Reshaping a nanobody's interface with a DUF1320 protein

The target is a DUF1320 domain-containing protein from Candidatus Bathyarchaeota, possibly a single domain of it: MGYASLEMVKERLGLDPSDTSRDEVLQAKIASADAFIDNLLKPYVEVPLANPPQMVRDASADLAAALFEEDRLAGGGGSQDKIHVWRRRALEALEAYIRETFGGYYTSTESLKGGGVG

The binder is a nanobody, which starts out as: QVQLQESGGGLVQAGGSLRLSCAASGNTSSIIKMGWYRQAPGKEREFVAGIFRDITKYADSVKGRFTISRDNAKNTVYLQMNSLKPEDTAVYYCAAPVIEGASIYWGQGTQVTVSS

Modelled complex:
Amino acid sequence: MGYASLEMVKERLGLDPSDTSRDEVLQAKIASADAFIDNLLKPYVEVPLANPPQMVRDASADLAAALFEEDRLAGGGGSQDKIHVWRRRALEALEAYIRETFGGYYTSTESLKGGGVG
Amino acid sequence: QVQLQESGGGLVQAGGSLRLSCAASGNTSSIIKMGWYRQAPGKEREFVAGIFRDITKYADSVKGRFTISRDNAKNTVYLQMNSLKPEDTAVYYCAAPVIEGASIYWGQGTQVTVSS
Repeated sequence: MGYASLEMVKERLGLDPSDTSRDEVLQAKIASADAFIDNLLKPYVEVPLANPPQMVRDASADLAAALFEEDRLAGGGGSQDKIHVWRRRALEALEAYIRETFGGYYTSTESLKGGGVG
Repeated sequence: QVQLQESGGGLVQAGGSLRLSCAASGNTSSIIKMGWYRQAPGKEREFVAGIFRDITKYADSVKGRFTISRDNAKNTVYLQMNSLKPEDTAVYYCAAPVIEGASIYWGQGTQVTVSS
């Protein structure tokens, strides 16, 4: 019962959805991703989310895929580029979710623009 | 594996200031978010402040008095604590949740004591 489904993670990894040989490992990766997401969200909202929005579900799938791809990389396969893309995309989605839902402060140069001095 | 080391705690009079530091070492590339928690005697450990990418978050009890900041070059997070109150007396812990293994790395804690 994770934020992502096995199908979502398999699609990212190019795995056949009917091939269940890696399901146990993939579910462990989803659990790891979800624990991280829950820790990130605890200051804002009760976790686990009962009805996770799609952007959180997608972030979970991206992080789980990245964790699995790290195992492939250690075994001589895998792609460092895919790991970086999935991780960055997930973290950006989670940042956007927090800001849009809870009004989190964003410390870009935009936040200083109104002051004009500095 | 990541190690976190807090410093900067001590005894201070009410209304005073302290700056806590948390230095991370080891496999620091796995650290995405860092934060501060505190635990007073007989109470549960509670969230104080966190920093994730460009977002900072504070517990209501410390907003406006505490500021969290980060020096990425030194893998160090700071907690500037101003206008301290006796209620702020606690052991302050640095924490870094990581994606891999669903783990939270904790420092050993630093004592902050605010006298009247």

The site is mostly helical. The target offers a hydrophobic surface of Phe36, Leu40, Leu63, Leu67, Leu91, Leu94 and Ile98, bordered by polar Asn39 and charged Glu70, Arg87 and Glu95. The nanobody meets it with all three binding loops, including Ile32 and Lys33 in CDR1, Phe52 and Arg53 in CDR2, and Ile99 in CDR3.

We number each chain sequentially, without an antibody scheme. Every structure and outcome here is a computer prediction, and none has been measured. Each mutant is built from the incumbent, the best design so far, and compared with it. Replacements are always in the binder.

We begin with Arg53Phe and Ile55Val in CDR2 and Glu100Leu in CDR3, and computed binding goes down sharply. Binder Arg53 had formed a salt bridge with target Glu95, which phenylalanine cannot do. That is a plausible cost, but the mutant cannot be placed reliably, so we cannot divide the blame.

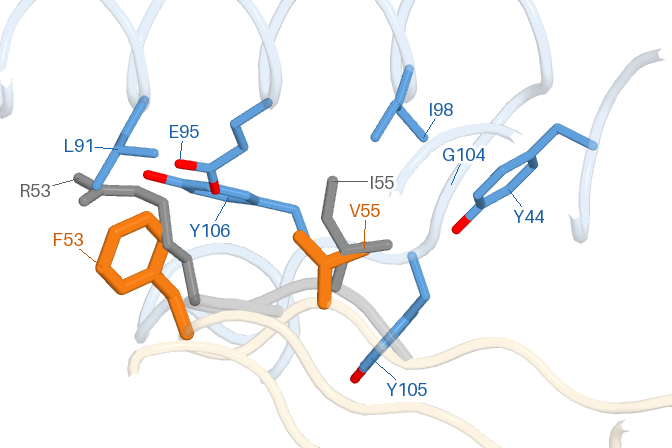
Ile55Val and Arg53Phe laid onto the earlier pose near target Glu95 and Ile98, with old side chains gray, new ones orange and target residues blue. These views use one predicted model apiece and draw its polar contacts as dashes; the text goes by what most predictions agree on, which may be fewer bonds.

Lys33Arg with Phe52Leu is predicted to diminish binding. The arginine keeps the lysine's hydrogen bond to the backbone of target Asn39. But where the phenylalanine spanned target Leu40, Leu91, Leu94, Glu95 and Ile98, leucine reaches only Glu95. Losing that hydrophobic cover probably outweighs the salt bridges gained elsewhere.

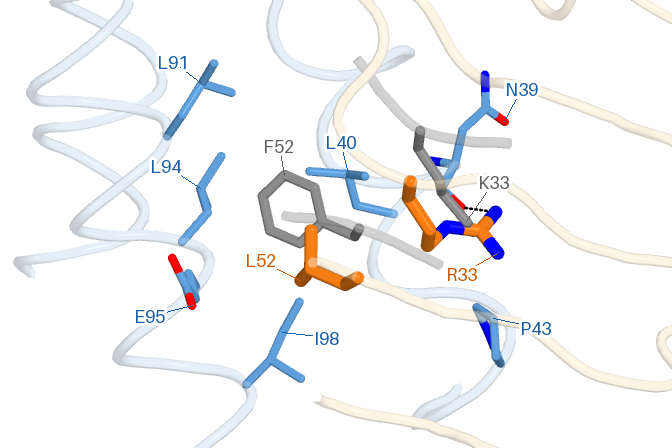
Phe52Leu and Lys33Arg with target Asn39, Leu40, Leu91, Leu94, Glu95 and Ile98.

Next come Ile32Val and Glu100Trp, and predicted affinity decreases. Valine keeps the same partners, target Phe36 and Leu91. Tryptophan removes a negative charge near target Glu70 and lies against Leu67, Glu70 and Arg87, yet binder Ile99 loses target Leu67. The bulky ring may be unsettling its neighbor.

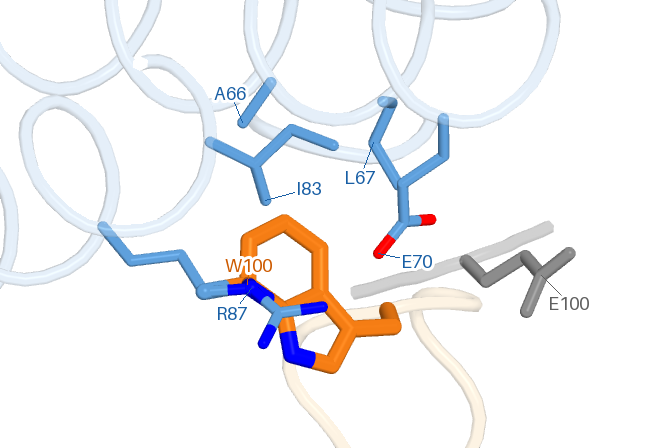
Glu100Trp beside target Leu67, Glu70 and Arg87.

The mutant carrying Asp54Glu and Gly101Asn is expected to be a much weaker binder. The aspartate sat near the like charge of target Glu95, and the glycine only grazed target Ser32. Losing glycine could restrict how CDR3 bends, but with no trustworthy pose that remains a guess.

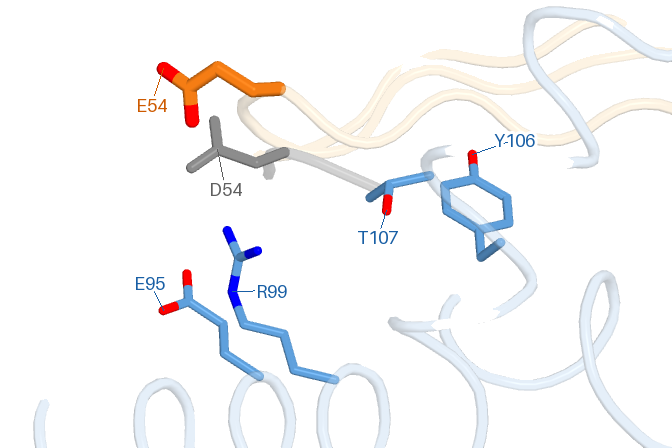
Asp54Glu near target Glu95, Arg99, Tyr106 and Thr107.

Ile32Val, Lys33Arg and Ile55Met together outperform the incumbent in silico. The nanobody settles differently, and its Arg33 hydrogen bonds to both the backbone and side chain of target Asn39, as suits a group rich in donors. Valine adds target Leu40, methionine trades target Glu95 for Arg99 while keeping Ile98, and binder Asp54 forms a salt bridge with that arginine. No replacement can claim the gain alone, and all three carry forward.

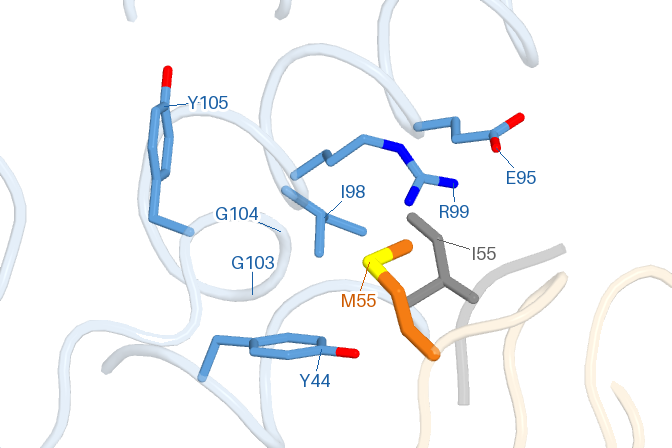
Ile55Met among target Glu95, Ile98 and Arg99.

With Asp54Glu and Ile99Leu, computed binding goes down. The glutamate gives up the salt bridge to target Arg99 and meets the loop at Tyr106 and Thr107. Leucine keeps target Phe36 and Leu63 but exchanges Arg87 and Leu91 for Leu67. The isomers are equally hydrophobic, so shape may matter here.

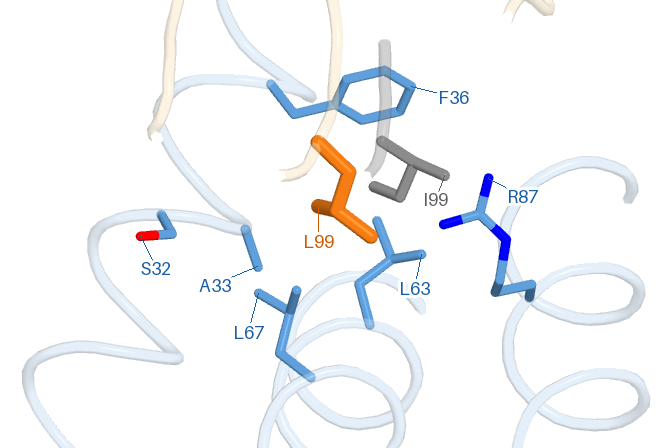
Ile99Leu, with the old binder laid onto the new pose, near target Phe36, Leu63, Leu67 and Arg87.

Ala102Leu and Ser103Lys, both in CDR3, are predicted to boost binding greatly. Alanine touched target Phe36 and Leu67, and leucine extends to Ala33 and Leu63 as well, taking over the latter from binder Ile99. The lysine, like the serine before it, only brushes target Phe36. Filling the hydrophobic patch is thus the likelier explanation, though the replacements are not tested separately. Both join the incumbent.

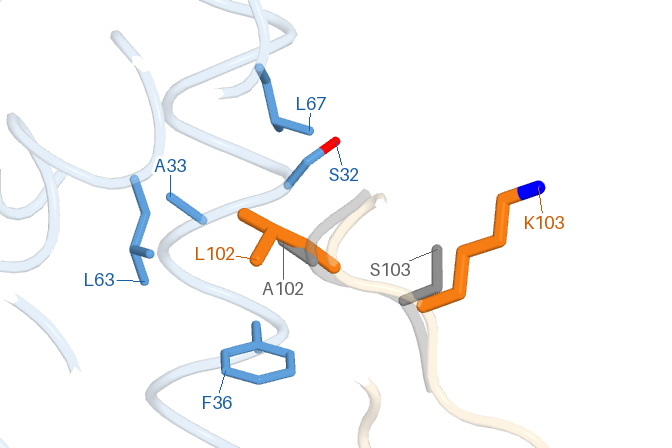
Ala102Leu and Ser103Lys by target Ala33, Phe36, Leu63 and Leu67.

Now take Phe52Asp with Ile104Lys, for which predicted affinity decreases steeply. A ring that rested on target Glu95 and Ile98 becomes a negative charge beside that glutamate, which should repel it. The lysine in CDR3 gains a hydrogen bond to target Asn39, but binder Arg33 loses its own bonds to that residue.

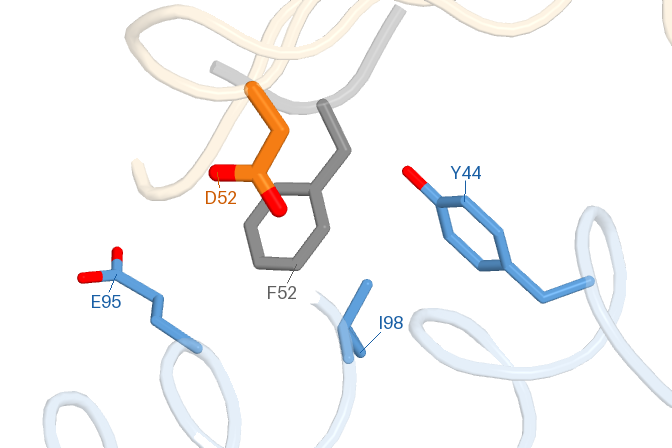
Phe52Asp near target Tyr44, Glu95 and Ile98.

Ile99Trp plus Glu100Asp underperforms badly in silico. Despite its size, tryptophan loses target Phe36, retaining Arg87 and Leu91. The shorter acid hardly reaches target Arg87, which glutamate had leaned against. Both side chains appear to fit less closely.

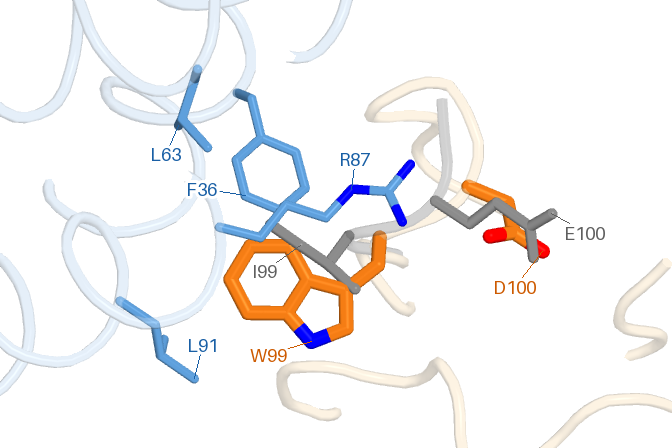
Ile99Trp and Glu100Asp with target Phe36, Arg87 and Leu91.

Combining Asp54Pro, Ile99Val and Glu100Asp is expected to give a far weaker binder. Valine also loses target Phe36, and proline cannot keep the salt bridge to target Arg99. As the nanobody moves, its Arg53 lets go of target Glu95. The new aspartate does pair with target Arg87, but close to the like charge of Glu70, and apparently this is poor compensation.

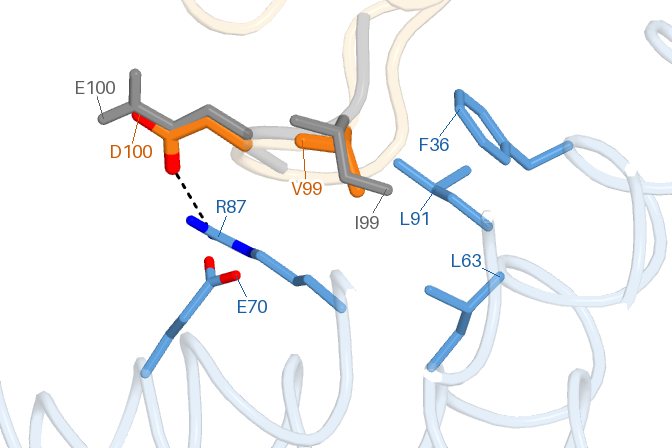
Ile99Val and Glu100Asp among target Phe36, Glu70, Arg87 and Leu91.

For Met34Tyr, Phe52Val and Met55Leu, computed binding goes down a long way. Binder position 34, in CDR1, has no lasting contact before or after. The other two leave target Ile98 as the nanobody repositions, with valine meeting target Thr107 and Ser108, and leucine meeting Tyr106. CDR2 seems to have lost its hydrophobic footing on the helix.

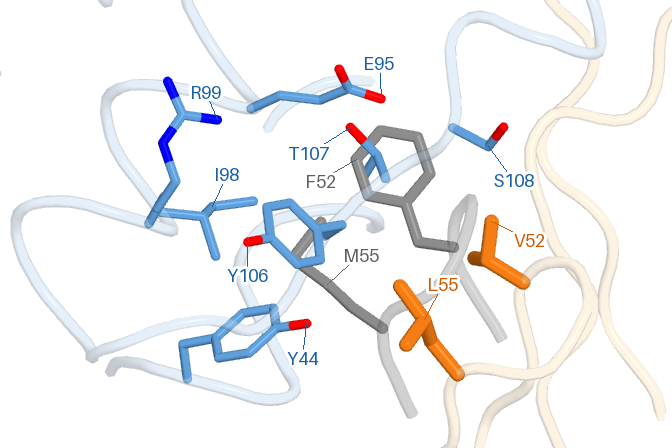
Met55Leu and Phe52Val with target Glu95, Ile98, Tyr106, Thr107 and Ser108.

When we introduce Pro97Ala and Ile104Glu in CDR3, predicted affinity increases. Alanine keeps target Phe36 while releasing Leu40. Glutamate turns a simple contact with target Asn39 into a hydrogen bond, and unlike the earlier lysine it coexists with the bonds from binder Arg33, perhaps because it accepts where arginine donates. Binder Phe52 also regains target Leu40, Leu91 and Leu94. Both replacements are kept.

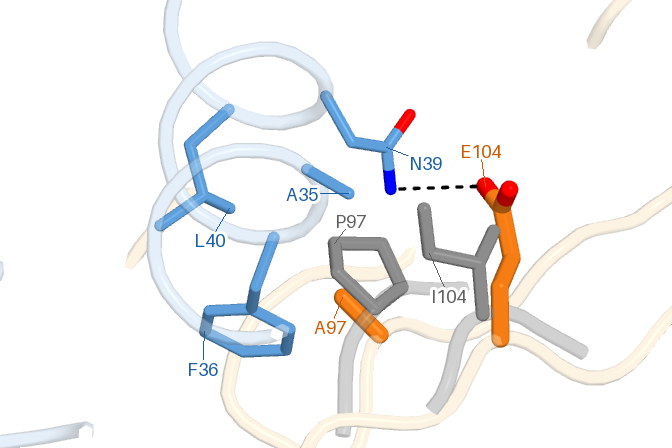
Pro97Ala and Ile104Glu beside target Phe36, Asn39 and Leu40.

Phe52Tyr, Asp54Glu and Leu102Thr are predicted to diminish binding severely, and the binder sits differently. Tyrosine hydrogen bonds to the backbone of target Leu91 but loses the snug contact with Leu91 and Leu94. The smaller, more polar threonine gives up target Ala33 and Leu63, while the acid at binder position 54 stays peripheral. Weaker hydrophobic burial in both loops is the likely cost.

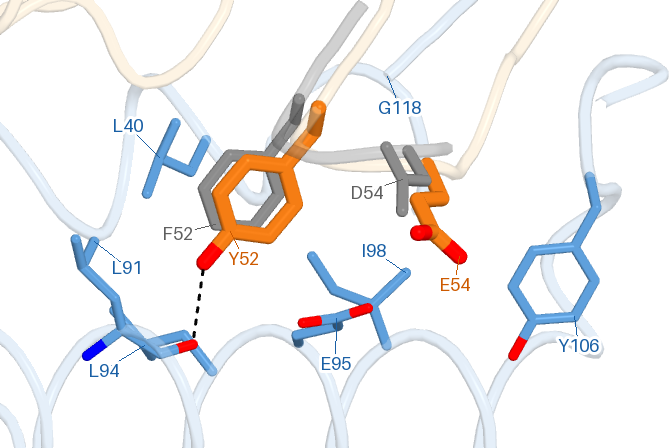
Phe52Tyr and Asp54Glu with target Leu40, Leu91, Leu94, Glu95 and Tyr106.

Val32Ile and Met55Ile restore two starting residues and leave computed binding essentially unchanged. The first adds target Leu40, and the second keeps target Ile98 while exchanging Glu95 for Arg99. This hints that Arg33 mattered most in the earlier triple replacement, although the background has since changed. The incumbent stays.

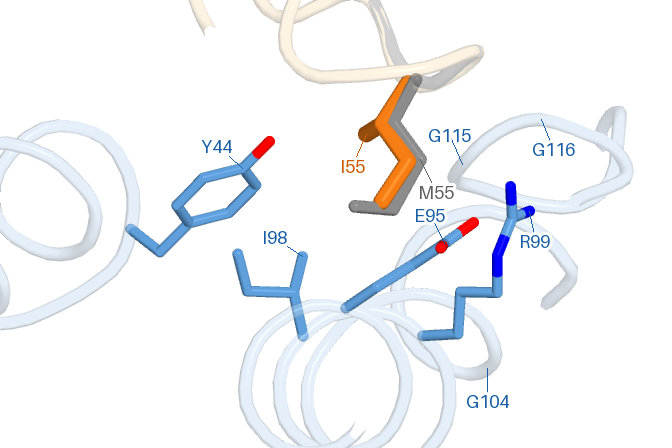
Met55Ile near target Glu95, Ile98 and Arg99.

The pair Ile99Met and Glu100Trp underperforms heavily in silico. Methionine keeps target Phe36, Arg87 and Leu91, and tryptophan spreads over target Glu70, Leu73 and Arg87, where glutamate made only glancing contact. Binder Val32 loses target Phe36 and binder Phe52 loses target Leu94, but CDR2 gains backbone hydrogen bonds. These contacts do not readily explain so large a drop.

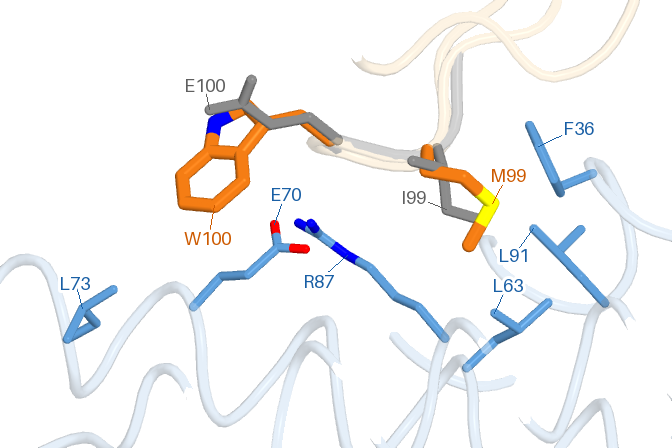
Ile99Met and Glu100Trp among target Phe36, Glu70, Leu73, Arg87 and Leu91.

With Arg33Asn, Tyr58Asn and Ile99Tyr, predicted affinity decreases markedly. The short asparagine at binder position 33 still touches target Leu40 but makes no hydrogen bond to Asn39. The new tyrosine keeps only target Arg87, abandoning Phe36 and Leu91. Either loss probably matters more than the faint touch that binder Tyr58, in CDR2, had with target Thr109.

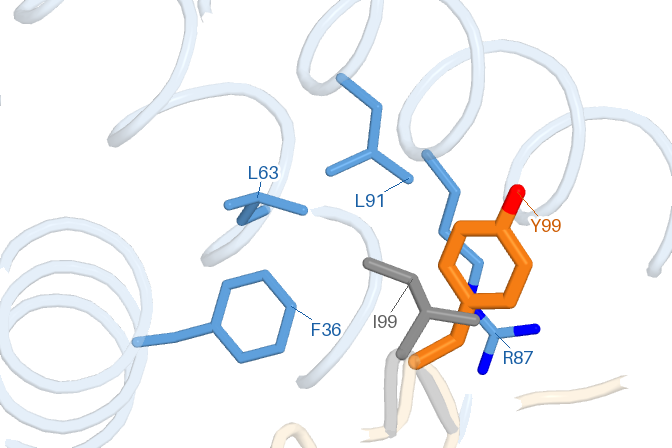
Ile99Tyr with target Phe36, Leu63, Arg87 and Leu91.

Tyr58Phe and Lys103Arg make no appreciable difference to predicted affinity. Phenylalanine drops the marginal contact with target Thr109, and arginine skims target Phe36 just as lysine did. These conservative changes at the rim seem tolerated, though binder Phe52 loses target Leu94. Neither is adopted.

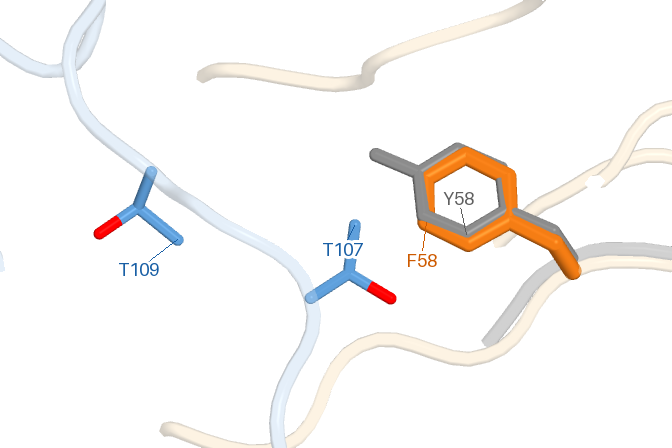
Tyr58Phe near target Thr107 and Thr109.

Phe52Ser, Ile99Lys and Leu102Phe yield a mutant expected to be a much weaker binder. The original side chains together covered the hydrophobic surface from target Leu63 through Phe36 to Ile98. A small polar group, a charge and a bulkier ring could each disturb that fit, but the predicted placement is too uncertain to tell.

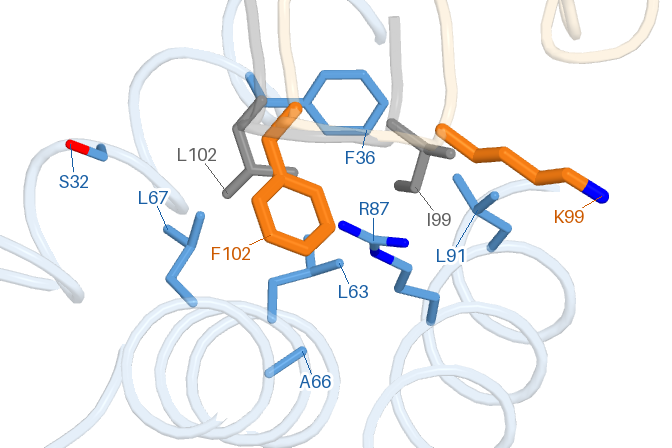
Leu102Phe and Ile99Lys by target Phe36, Leu63, Leu67, Arg87 and Leu91.

The best design overall carries Ile32Val, Lys33Arg, Ile55Met, Pro97Ala, Ala102Leu, Ser103Lys and Ile104Glu. Its modelled interface is confident, and it far outperforms the starting nanobody in silico: QVQLQESGGGLVQAGGSLRLSCAASGNTSSIVRMGWYRQAPGKEREFVAGIFRDMTKYADSVKGRFTISRDNAKNTVYLQMNSLKPEDTAVYYCAAAVIEGLKEYWGQGTQVTVSS

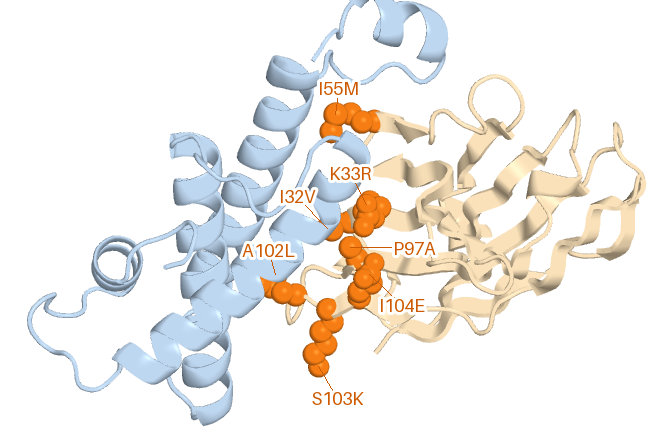
The whole final complex, with the target pale blue, the binder pale orange and side chains that differ from the start as orange spheres.

So what does this target want? The predictions favor well-fitted hydrophobic side chains at three binder positions: Phe52 across target Leu40, Leu91, Leu94 and Ile98; Ile99 against target Phe36, Arg87 and Leu91; and Leu102 among target Ala33, Phe36, Leu63 and Leu67. Around them, they favor Arg33 and Glu104 hydrogen bonding to target Asn39, and Arg53 pairing with target Glu95. Valine or isoleucine serves at binder position 32, methionine or isoleucine at 55, and alanine at 97, while 58 and 103 accept conservative changes.

The predictions argue against shrinking binder Phe52 or making it polar, especially acidic beside target Glu95, and against treating other hydrophobic residues as equivalent to binder Ile99. Mutants that alter binder Asp54 or Glu100 also lose ground, even when a tryptophan at 100 adds contact. Since replacements always come in groups, these warnings are inferences, but they favor preserving the hydrophobic fit and matching the polar partners at its edge.